User: The target is a polymerase nucleotidyl transferase domain-containing protein from Bacillota: MENYTNLLEKLIPELVRIFQGSITSIILYGSVARGTQTEESDIDIAVLVGSYTKEMHEQMTDLVVDLELEYDKVLSVLLIDYDKFTEWENGSYCIKGGLRYLLHYIG

The starting minibinder is: PERRTERRPSRHGIDFIITYIRDGDIITVILEFEVVSVEKRKAAYRVQFDVSLELIRQGYMPIDVSQRLRGNRLTIRIVARRIQ

Backbone model:
């Protein structure tokens, strides 16, 4: 089992706990999603939320750093305002190319 | 493309270098930190989120975040597209 898989299995439930009903989607993208990652690759995660507070953001930061240290990995987390995202995208789901594995959560 | 680099203190207890690169509707922001401790790494991520929120306030939606850690040097790259 890949080290990043175990990290993701811990990360996702905690993100749901932090953002609760505000979370729309959690999307894996980048080299890990494409299967082209190296030991030095970051793990790219987009978290789409409807609204969030500064405290939720800080809780996410603490979680992210703790997991990075536990797994010796780098997490790149893109926190997306869902309302702004849908306005911009004209309904399209164009998160930077390489989004092959959609890890989707609807709360 | 317009490019501007500056050194900045932060309210989170870490100094950093920020580079803005504007090319049409795309702005790329590069943040560079020296992260010698867990606390400094957390501070760097708080700066990154502050920068992301400022981009949104200015009408840019972040569409990619990537980072690289080499020794104690952390580089965070934020790519954002102008919302219209």
């Amino acid at each position: 089992m890949e080290n990043y898989t175990n990290l993701l299995e811990k990360l996702i439930p905690e993100l749901v706990r932090i953002f609760q009903g505000s979370i729309t989607s959690i999307i894996l993208y980048g080299s890990v999603a494409r299967g082209t990652q190296t030991e030095e690759s970051d793990i790219d995660i987009a978290v789409l939320v409807g609204s969030y507070t500064k405290e939720m953001h800080e809780q996410m930061t603490d979680l992210v750093v703790d997991l990075e240290l536990e797994y010796d990995k780098v997490l790149s987390v893109l926190l997306i305002d869902y309302d702004k995202f849908t306005e911009w995208e004209n309904g399209s789901y164009c998160i930077k190319g390489g989004l092959r594995y959609l890890l989707h959560y609807i709360g | 493309p317009e490019r501007r680099t500056e050194r900045r203190p932060s309210r989170h207890g870490i100094d950093f270098i920020i580079t803005y690169i504007r090319d049409g509707d795309i702005i790329t922001v590069i943040l560079e930190f020296e992260v010698v401790s867990v606390e400094k790494r957390k501070a760097a991520y708080r700066v990154q989120f502050d920068v992301s929120l400022e981009l949104i306030r200015q009408g840019y939606m972040p569409i990619d975040v990537s980072q690289r850690l080499r020794g104690n040097r952390l580089t965070i790259r934020i790519v954002a597209r102008r919302i219209q």

Where do they meet?

Reply: The binder's first helix lies against a target helix bearing His57, Asp62, Val65 and Glu68. Its fourth strand makes backbone hydrogen bonds to target Tyr29, Asp42 and Ser76. All structures are computed, and each outcome comes from comparing predicted interfaces, not from measurement. The best design so far serves as the template for each round.

User: What do the helix substitutions Y45H and I56R do?

Reply: The pair ranks better and becomes the template. His45 keeps tyrosine's contact with target Thr61 but gives up Val65 and Glu68. Ile56 has no steady partner, whereas the longer Arg56 donates a hydrogen bond to the target's Leu79 backbone. Either substitution could account for the gain.

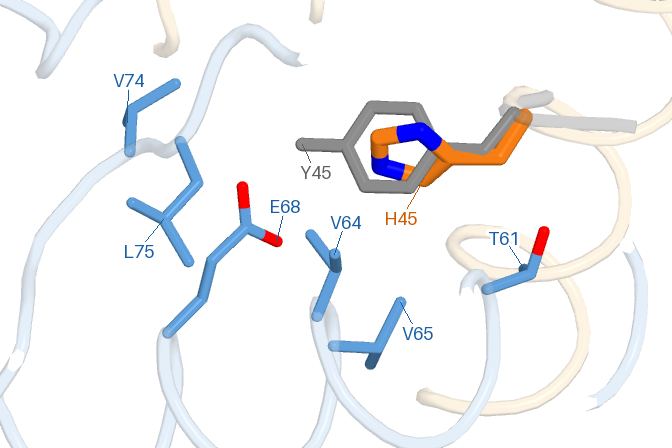
Y45H is shown near target Thr61, Val65 and Glu68, with the old side chain gray, the new one orange and target residues blue. Here and below, any dashes link polar atoms that lie close in one sampled model; the discussion ignores those that don't recur across predictions.

User: What about R56F, with D64L and V65I on the fourth strand?

Reply: The predicted effect is negative. Phe56 trades the backbone bond for contact with target Lys84, and Leu64 touches target Tyr29 without aspartate's hydrogen bond. Ile65, like valine, meets target Leu78. The lost polar bonds may be the cost.

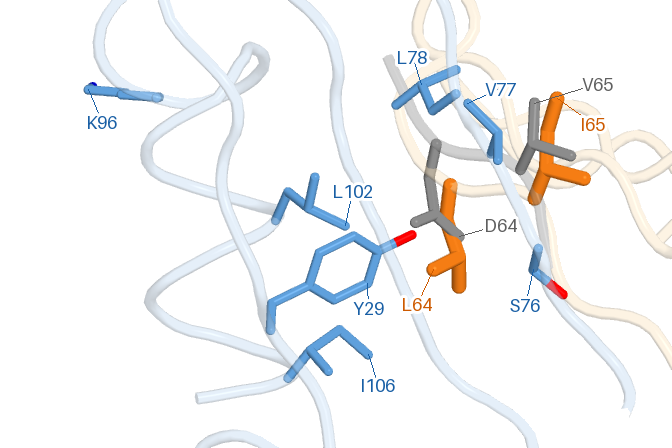
V65I and D64L appear beside target Tyr29, Leu78 and Lys96.

User: And K42M with F49W, both in the helix?

Reply: This variant is predicted to bind more weakly. Trp49 reaches beyond target His57 to Met60, Thr61, Val77 and Leu79, though it leaves Tyr52. Neutral Met42 loses lysine's salt bridge to target Asp62, which may outweigh the added packing.

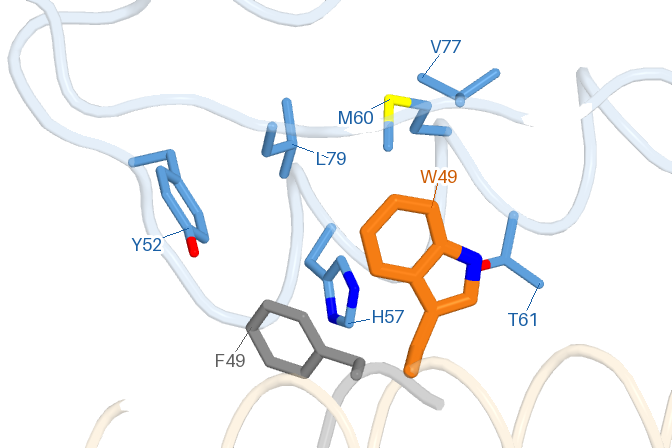
F49W is shown among target Tyr52, His57, Met60 and Thr61.

User: How do F49H, S66H and Q67M fare?

Reply: They are favored by the calculation, and all three enter the template. His49 preserves ring packing against target Tyr52 and His57, and its polar ring adds a hydrogen bond to Tyr52. On the strand, His66 bonds to target Asp42, which serine only grazes. Met67 lies against target Val74 and Ser76, keeping the backbone bond to Asp42 but losing glutamine's other hydrogen bonds.

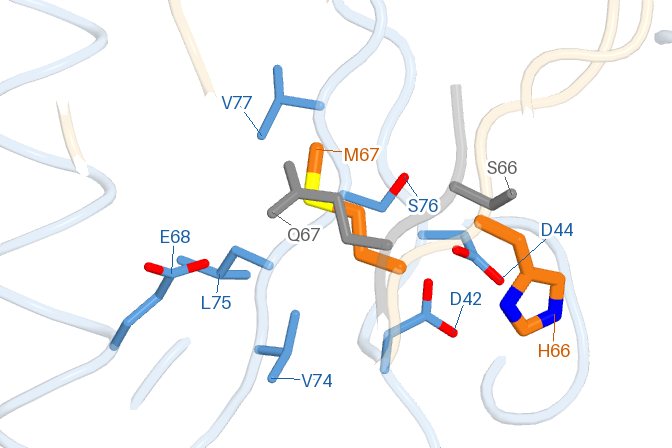
Q67M and S66H appear with target Asp42, Val74 and Ser76.

User: What happens with K42A and R56M?

Reply: The design ranks worse. Two salt bridges disappear: Lys42 to target Asp62, and the one Arg56 now makes to target Asp81. Met56 finds target Ile80 and Trp88, but this hydrophobic contact apparently fails to compensate.

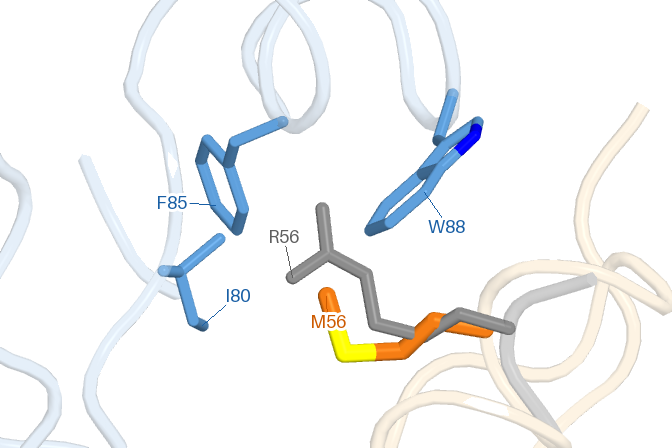
R56M is shown near target Ile80 and Trp88, with the old binder laid onto the new pose.

User: And L53M in the helix, with V65Y?

Reply: Predicted binding is much weaker. Either side chain at 53 only brushes target Tyr52. Tyr65 still meets target Leu78, but valine's backbone bonds to Tyr29 and Ser76 vanish, suggesting that the bulky ring unseats the strand.

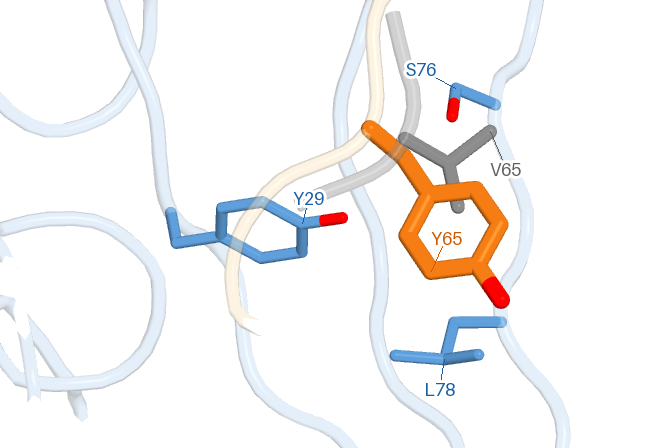
V65Y appears beside target Tyr29, Ser76 and Leu78.

User: What about R56I with V65A?

Reply: The calculation disfavors them. Ile56 exchanges the salt bridge to target Asp81 for contact with Trp88. Ala65 loses valine's backbone bonds and its packing against target Leu78, and the binder shifts. Alanine may be too small to hold the strand in place.

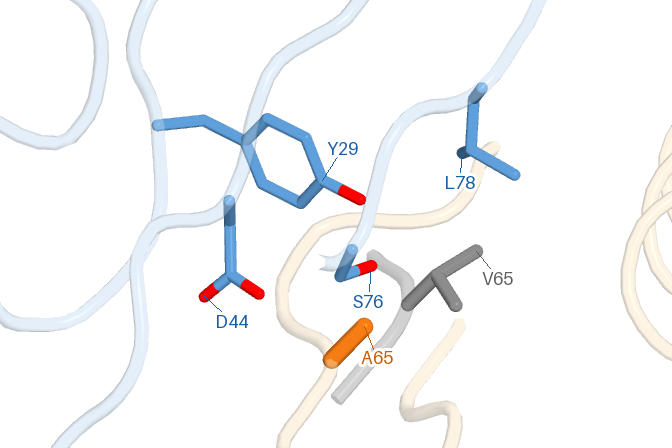
V65A is shown with target Tyr29, Asp44, Ser76 and Leu78.

User: How do K42R and H49R compare?

Reply: They rank far worse, despite extra salt bridges. Arg42 pairs with target Asp66 as well as Asp62, and Arg49 with Glu58. However, histidine's contacts with target Tyr52 and Leu79 go, as does the strand's bond to Tyr29. Charge pairing seems a poor replacement for that fit.

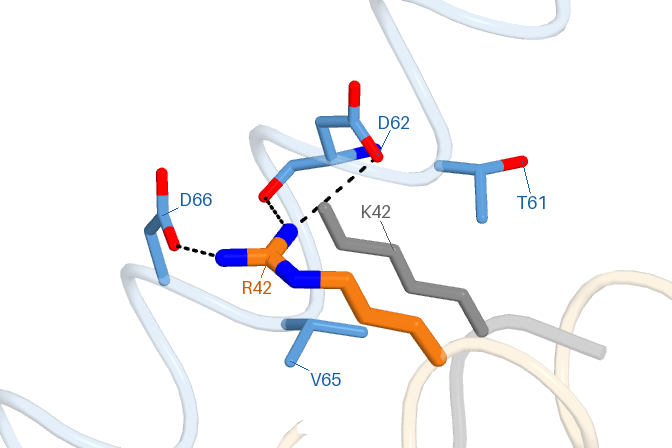
K42R appears near target Asp62, Val65 and Asp66.

User: What do Q48K in the helix and D64A do?

Reply: Together they are predicted to bind more tightly, and both are carried forward. Lys48 donates a hydrogen bond to the backbone of target Val77, which glutamine hardly reaches. Ala64 rests against target Tyr29 and removes a negative charge near target Asp44. Both the new bond and reduced repulsion plausibly contribute.

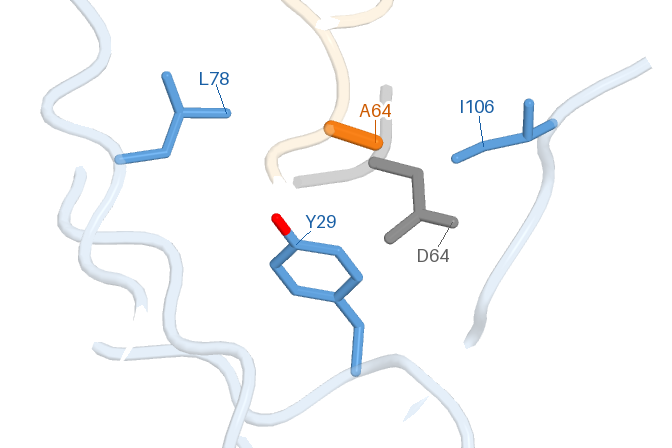
D64A is shown beside target Tyr29, Leu78 and Ile106.

User: And R41G and K42R, with I83S in a loop?

Reply: The predicted effect is strongly negative. The binder has no reliable placement, so its new contacts cannot be read. In the template, Arg41 touches target Val65 and pairs with Glu68. Glycine removes that side chain and may also loosen the helix.

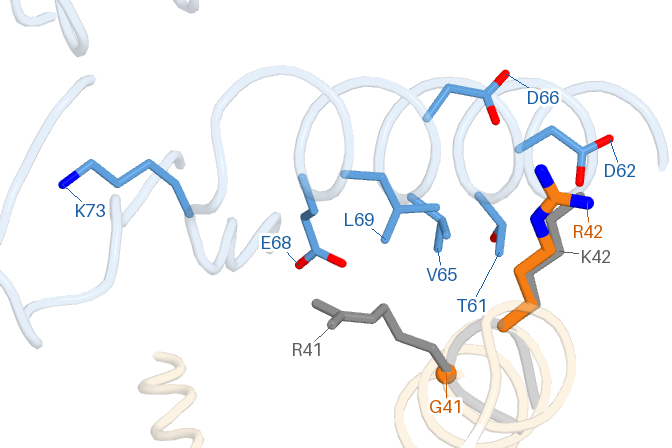
K42R and R41G appear near target Asp62 and Glu68, with the variant laid onto the earlier design's pose.

User: What about V38A with I83V?

Reply: These are predicted to be harmless, ranking about the same, and the template stays. In the helix, Ala38 largely withdraws from target Leu69, while Val83 gains a contact with target Trp88 that isoleucine lacks. The effects may be small or may cancel.

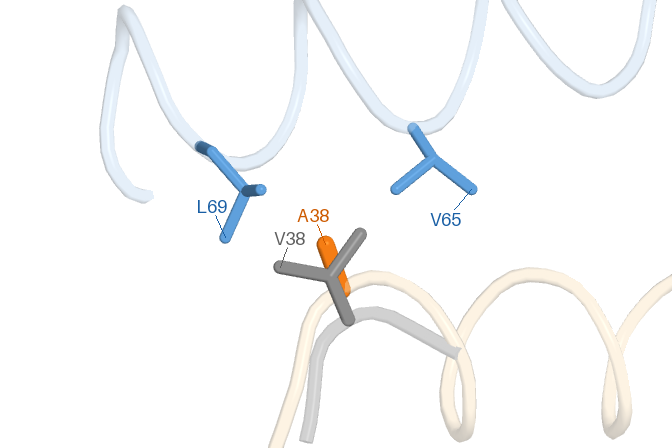
V38A is shown with target Val65 and Leu69.

User: How does the round with K42G and H49W go?

Reply: It is strongly disfavored by the calculation. Trp49 again packs broadly but abandons histidine's bond to target Tyr52, and Gly42 cannot pair with target Asp62. Both tryptophan variants also lose Lys42, so tryptophan's own effect is unresolved.

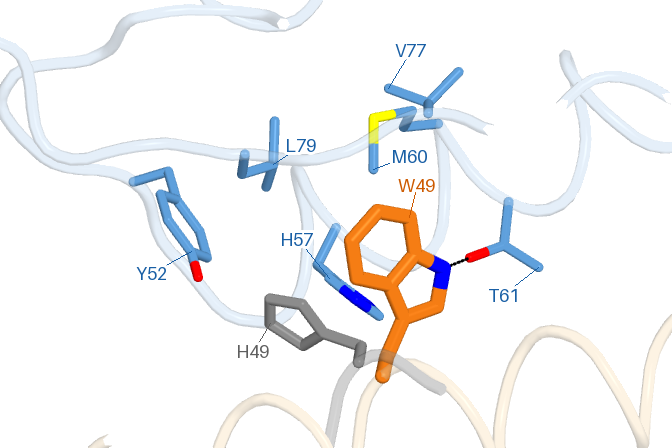
H49W appears among target Tyr52, His57, Thr61 and Leu79.

User: And H66E with M67S?

Reply: This pair ranks far worse. Ser67 hydrogen-bonds to target Ser76 but loses methionine's packing against Val74, and binder Val65 loses its bond to Ser76. Glu66, like histidine in this template, only skims target Asp42 and Asp44, though its charge may be unwelcome there.

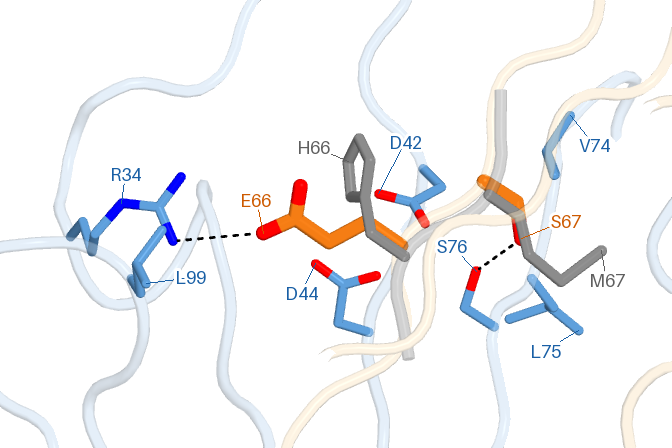
M67S and H66E are shown near target Asp42, Asp44, Val74 and Ser76.

User: What follows from K42H and V65M?

Reply: They are predicted to be harmful. Met65 keeps the backbone bonds and adds contact with target Val77, but His42 offers target Asp62 a hydrogen bond in place of a salt bridge. Binder Lys48 and His49 also lose their bonds to target Val77 and Tyr52, suggesting a less settled helix.

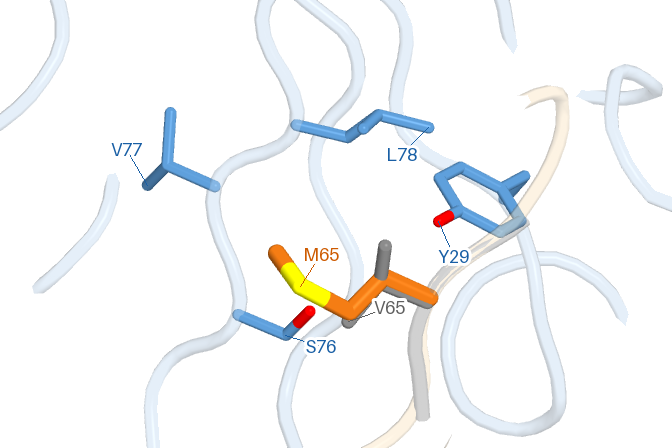
V65M appears beside target Tyr29, Ser76, Val77 and Leu78.

User: And H45R with V65H?

Reply: The variant is predicted to bind far more weakly, in a different pose. Arg45 turns histidine's hydrogen bond to target Glu68 into a salt bridge. His65 leaves target Tyr29 and Leu78 for Asp42 and Val74, perhaps because a polar ring suits valine's hydrophobic spot poorly.

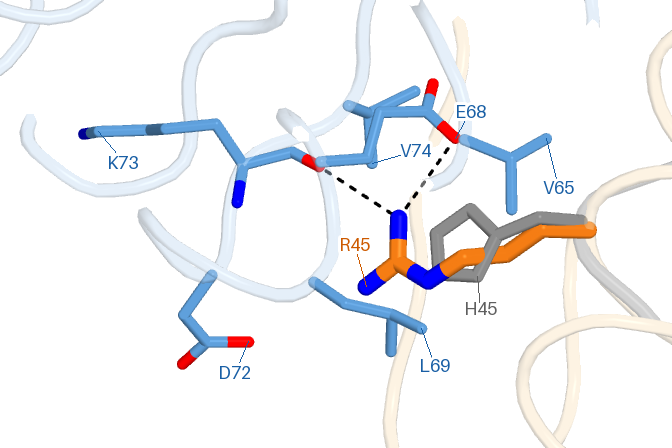
H45R is shown near target Glu68, Leu69 and Lys73, with the old binder laid onto the new pose.

User: What about M67Q, with R81N on the fifth strand?

Reply: The calculation strongly disfavors them. Gln67 regains a backbone bond to target Ser76, but binder Val65 loses its own, and methionine's contact with target Val74 goes. The shorter Asn81 scarcely reaches target Trp88, where arginine packs. Either substitution could be responsible.

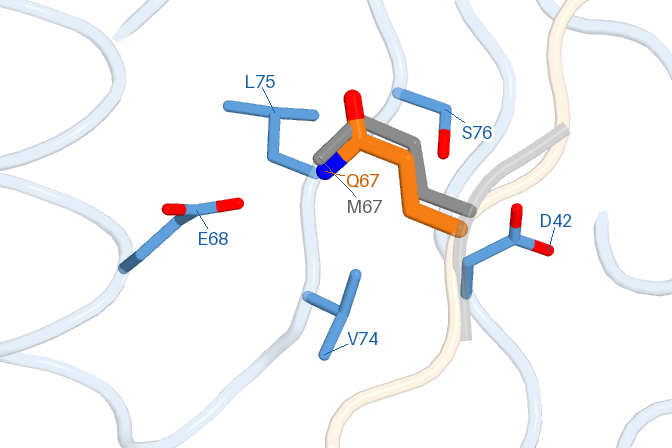
M67Q appears with target Asp42, Val74 and Ser76.

User: How do R46Y in the helix and M67I fare?

Reply: They rank much worse, and the pose changes. Tyr46 replaces arginine's salt bridge to target Glu58 with a hydrogen bond to Asp62 and nearby packing. Branched Ile67 retains target Val74 but loses Ser76 and the backbone bond to Asp42, so both helix and strand may lose an anchor.

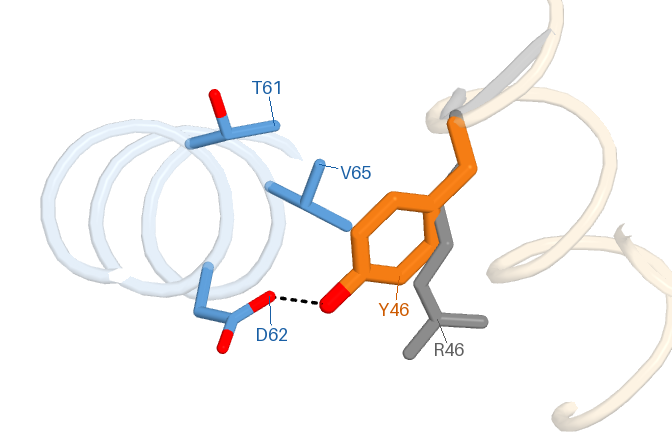
R46Y is shown near target Thr61, Asp62 and Val65, with the old binder laid onto the new pose.

User: And K42R, H45R and M67L together?

Reply: Their predicted effect is negative. In an altered pose, Arg42 pairs with target Asp66 instead of Asp62, and Arg45 with Glu68 and Asp72. Leu67 loses the bond to target Asp42 and only grazes Val74. The new salt bridges may come at the strand's expense.

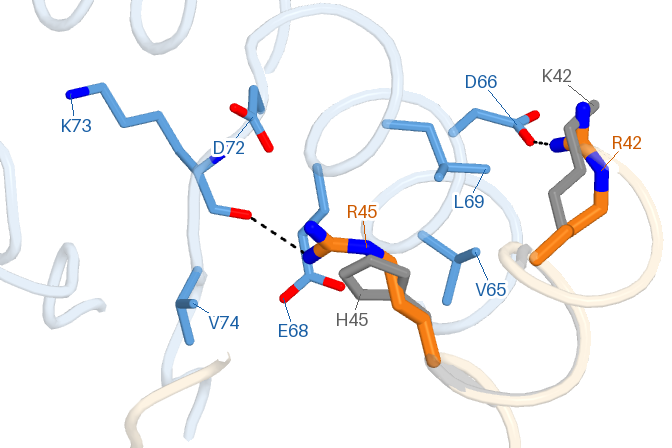
H45R and K42R appear near target Asp66, Glu68 and Asp72, with the old binder laid onto the new pose.

User: What about A64L, with L74V on the fifth strand?

Reply: They are predicted to be very harmful. Leu64 loses alanine's contact with target Tyr29, and binder Met67 comes off target Ser76. Binder position 74 has little or no target contact either way. Crowding at 64 is possible, but the contacts do not fully explain so large a drop.

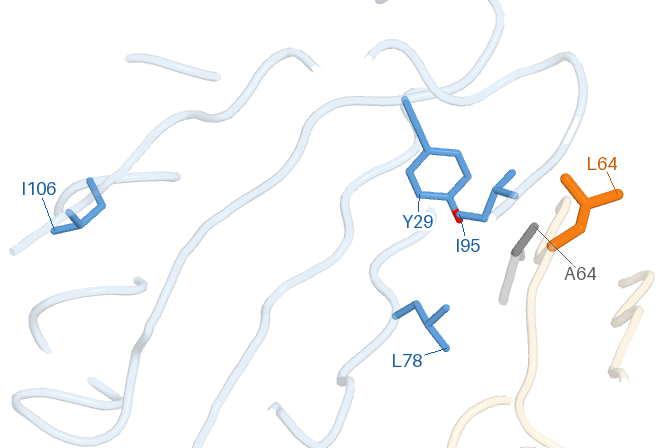
A64L is shown beside target Tyr29, Leu78 and Ile95.

User: Which design is best overall?

Reply: The template carrying Y45H, Q48K, F49H, I56R, D64A, S66H and Q67M ranks far better than the start, with a confidently predicted interface: PERRTERRPSRHGIDFIITYIRDGDIITVILEFEVVSVEKRKAAHRVKHDVSLELRRQGYMPIAVHMRLRGNRLTIRIVARRIQ

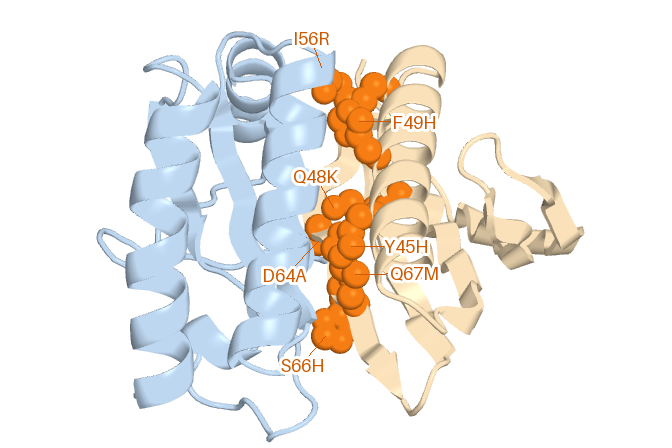
The whole final complex shows the target in pale blue and the binder in pale orange, with side chains that differ from the start as orange spheres.

User: What does this target want from a binder?

Reply: The predictions favor a helix whose Arg41, Lys42 and Arg46 pair with target Glu68, Asp62 and Glu58. Beside them, hydrogen-bonding side chains suit the site: His45 for target Glu68, Lys48 for the Val77 backbone, and His49 for Tyr52 and His57.

On the strand, they favor small, uncharged Ala64 against target Tyr29, medium-sized hydrophobic Val65 against Leu78, and flexible Met67 against Val74, with backbone bonds to target Tyr29, Asp42 and Ser76 intact.

They disfavor every variant that replaces binder Lys42, Arg56, Val65 or Met67, although the substitutions come in groups, so individual blame is an inference. Acidic side chains near target Asp42 and Asp44 look best avoided, as do extra salt bridges or bulk that displace the strand.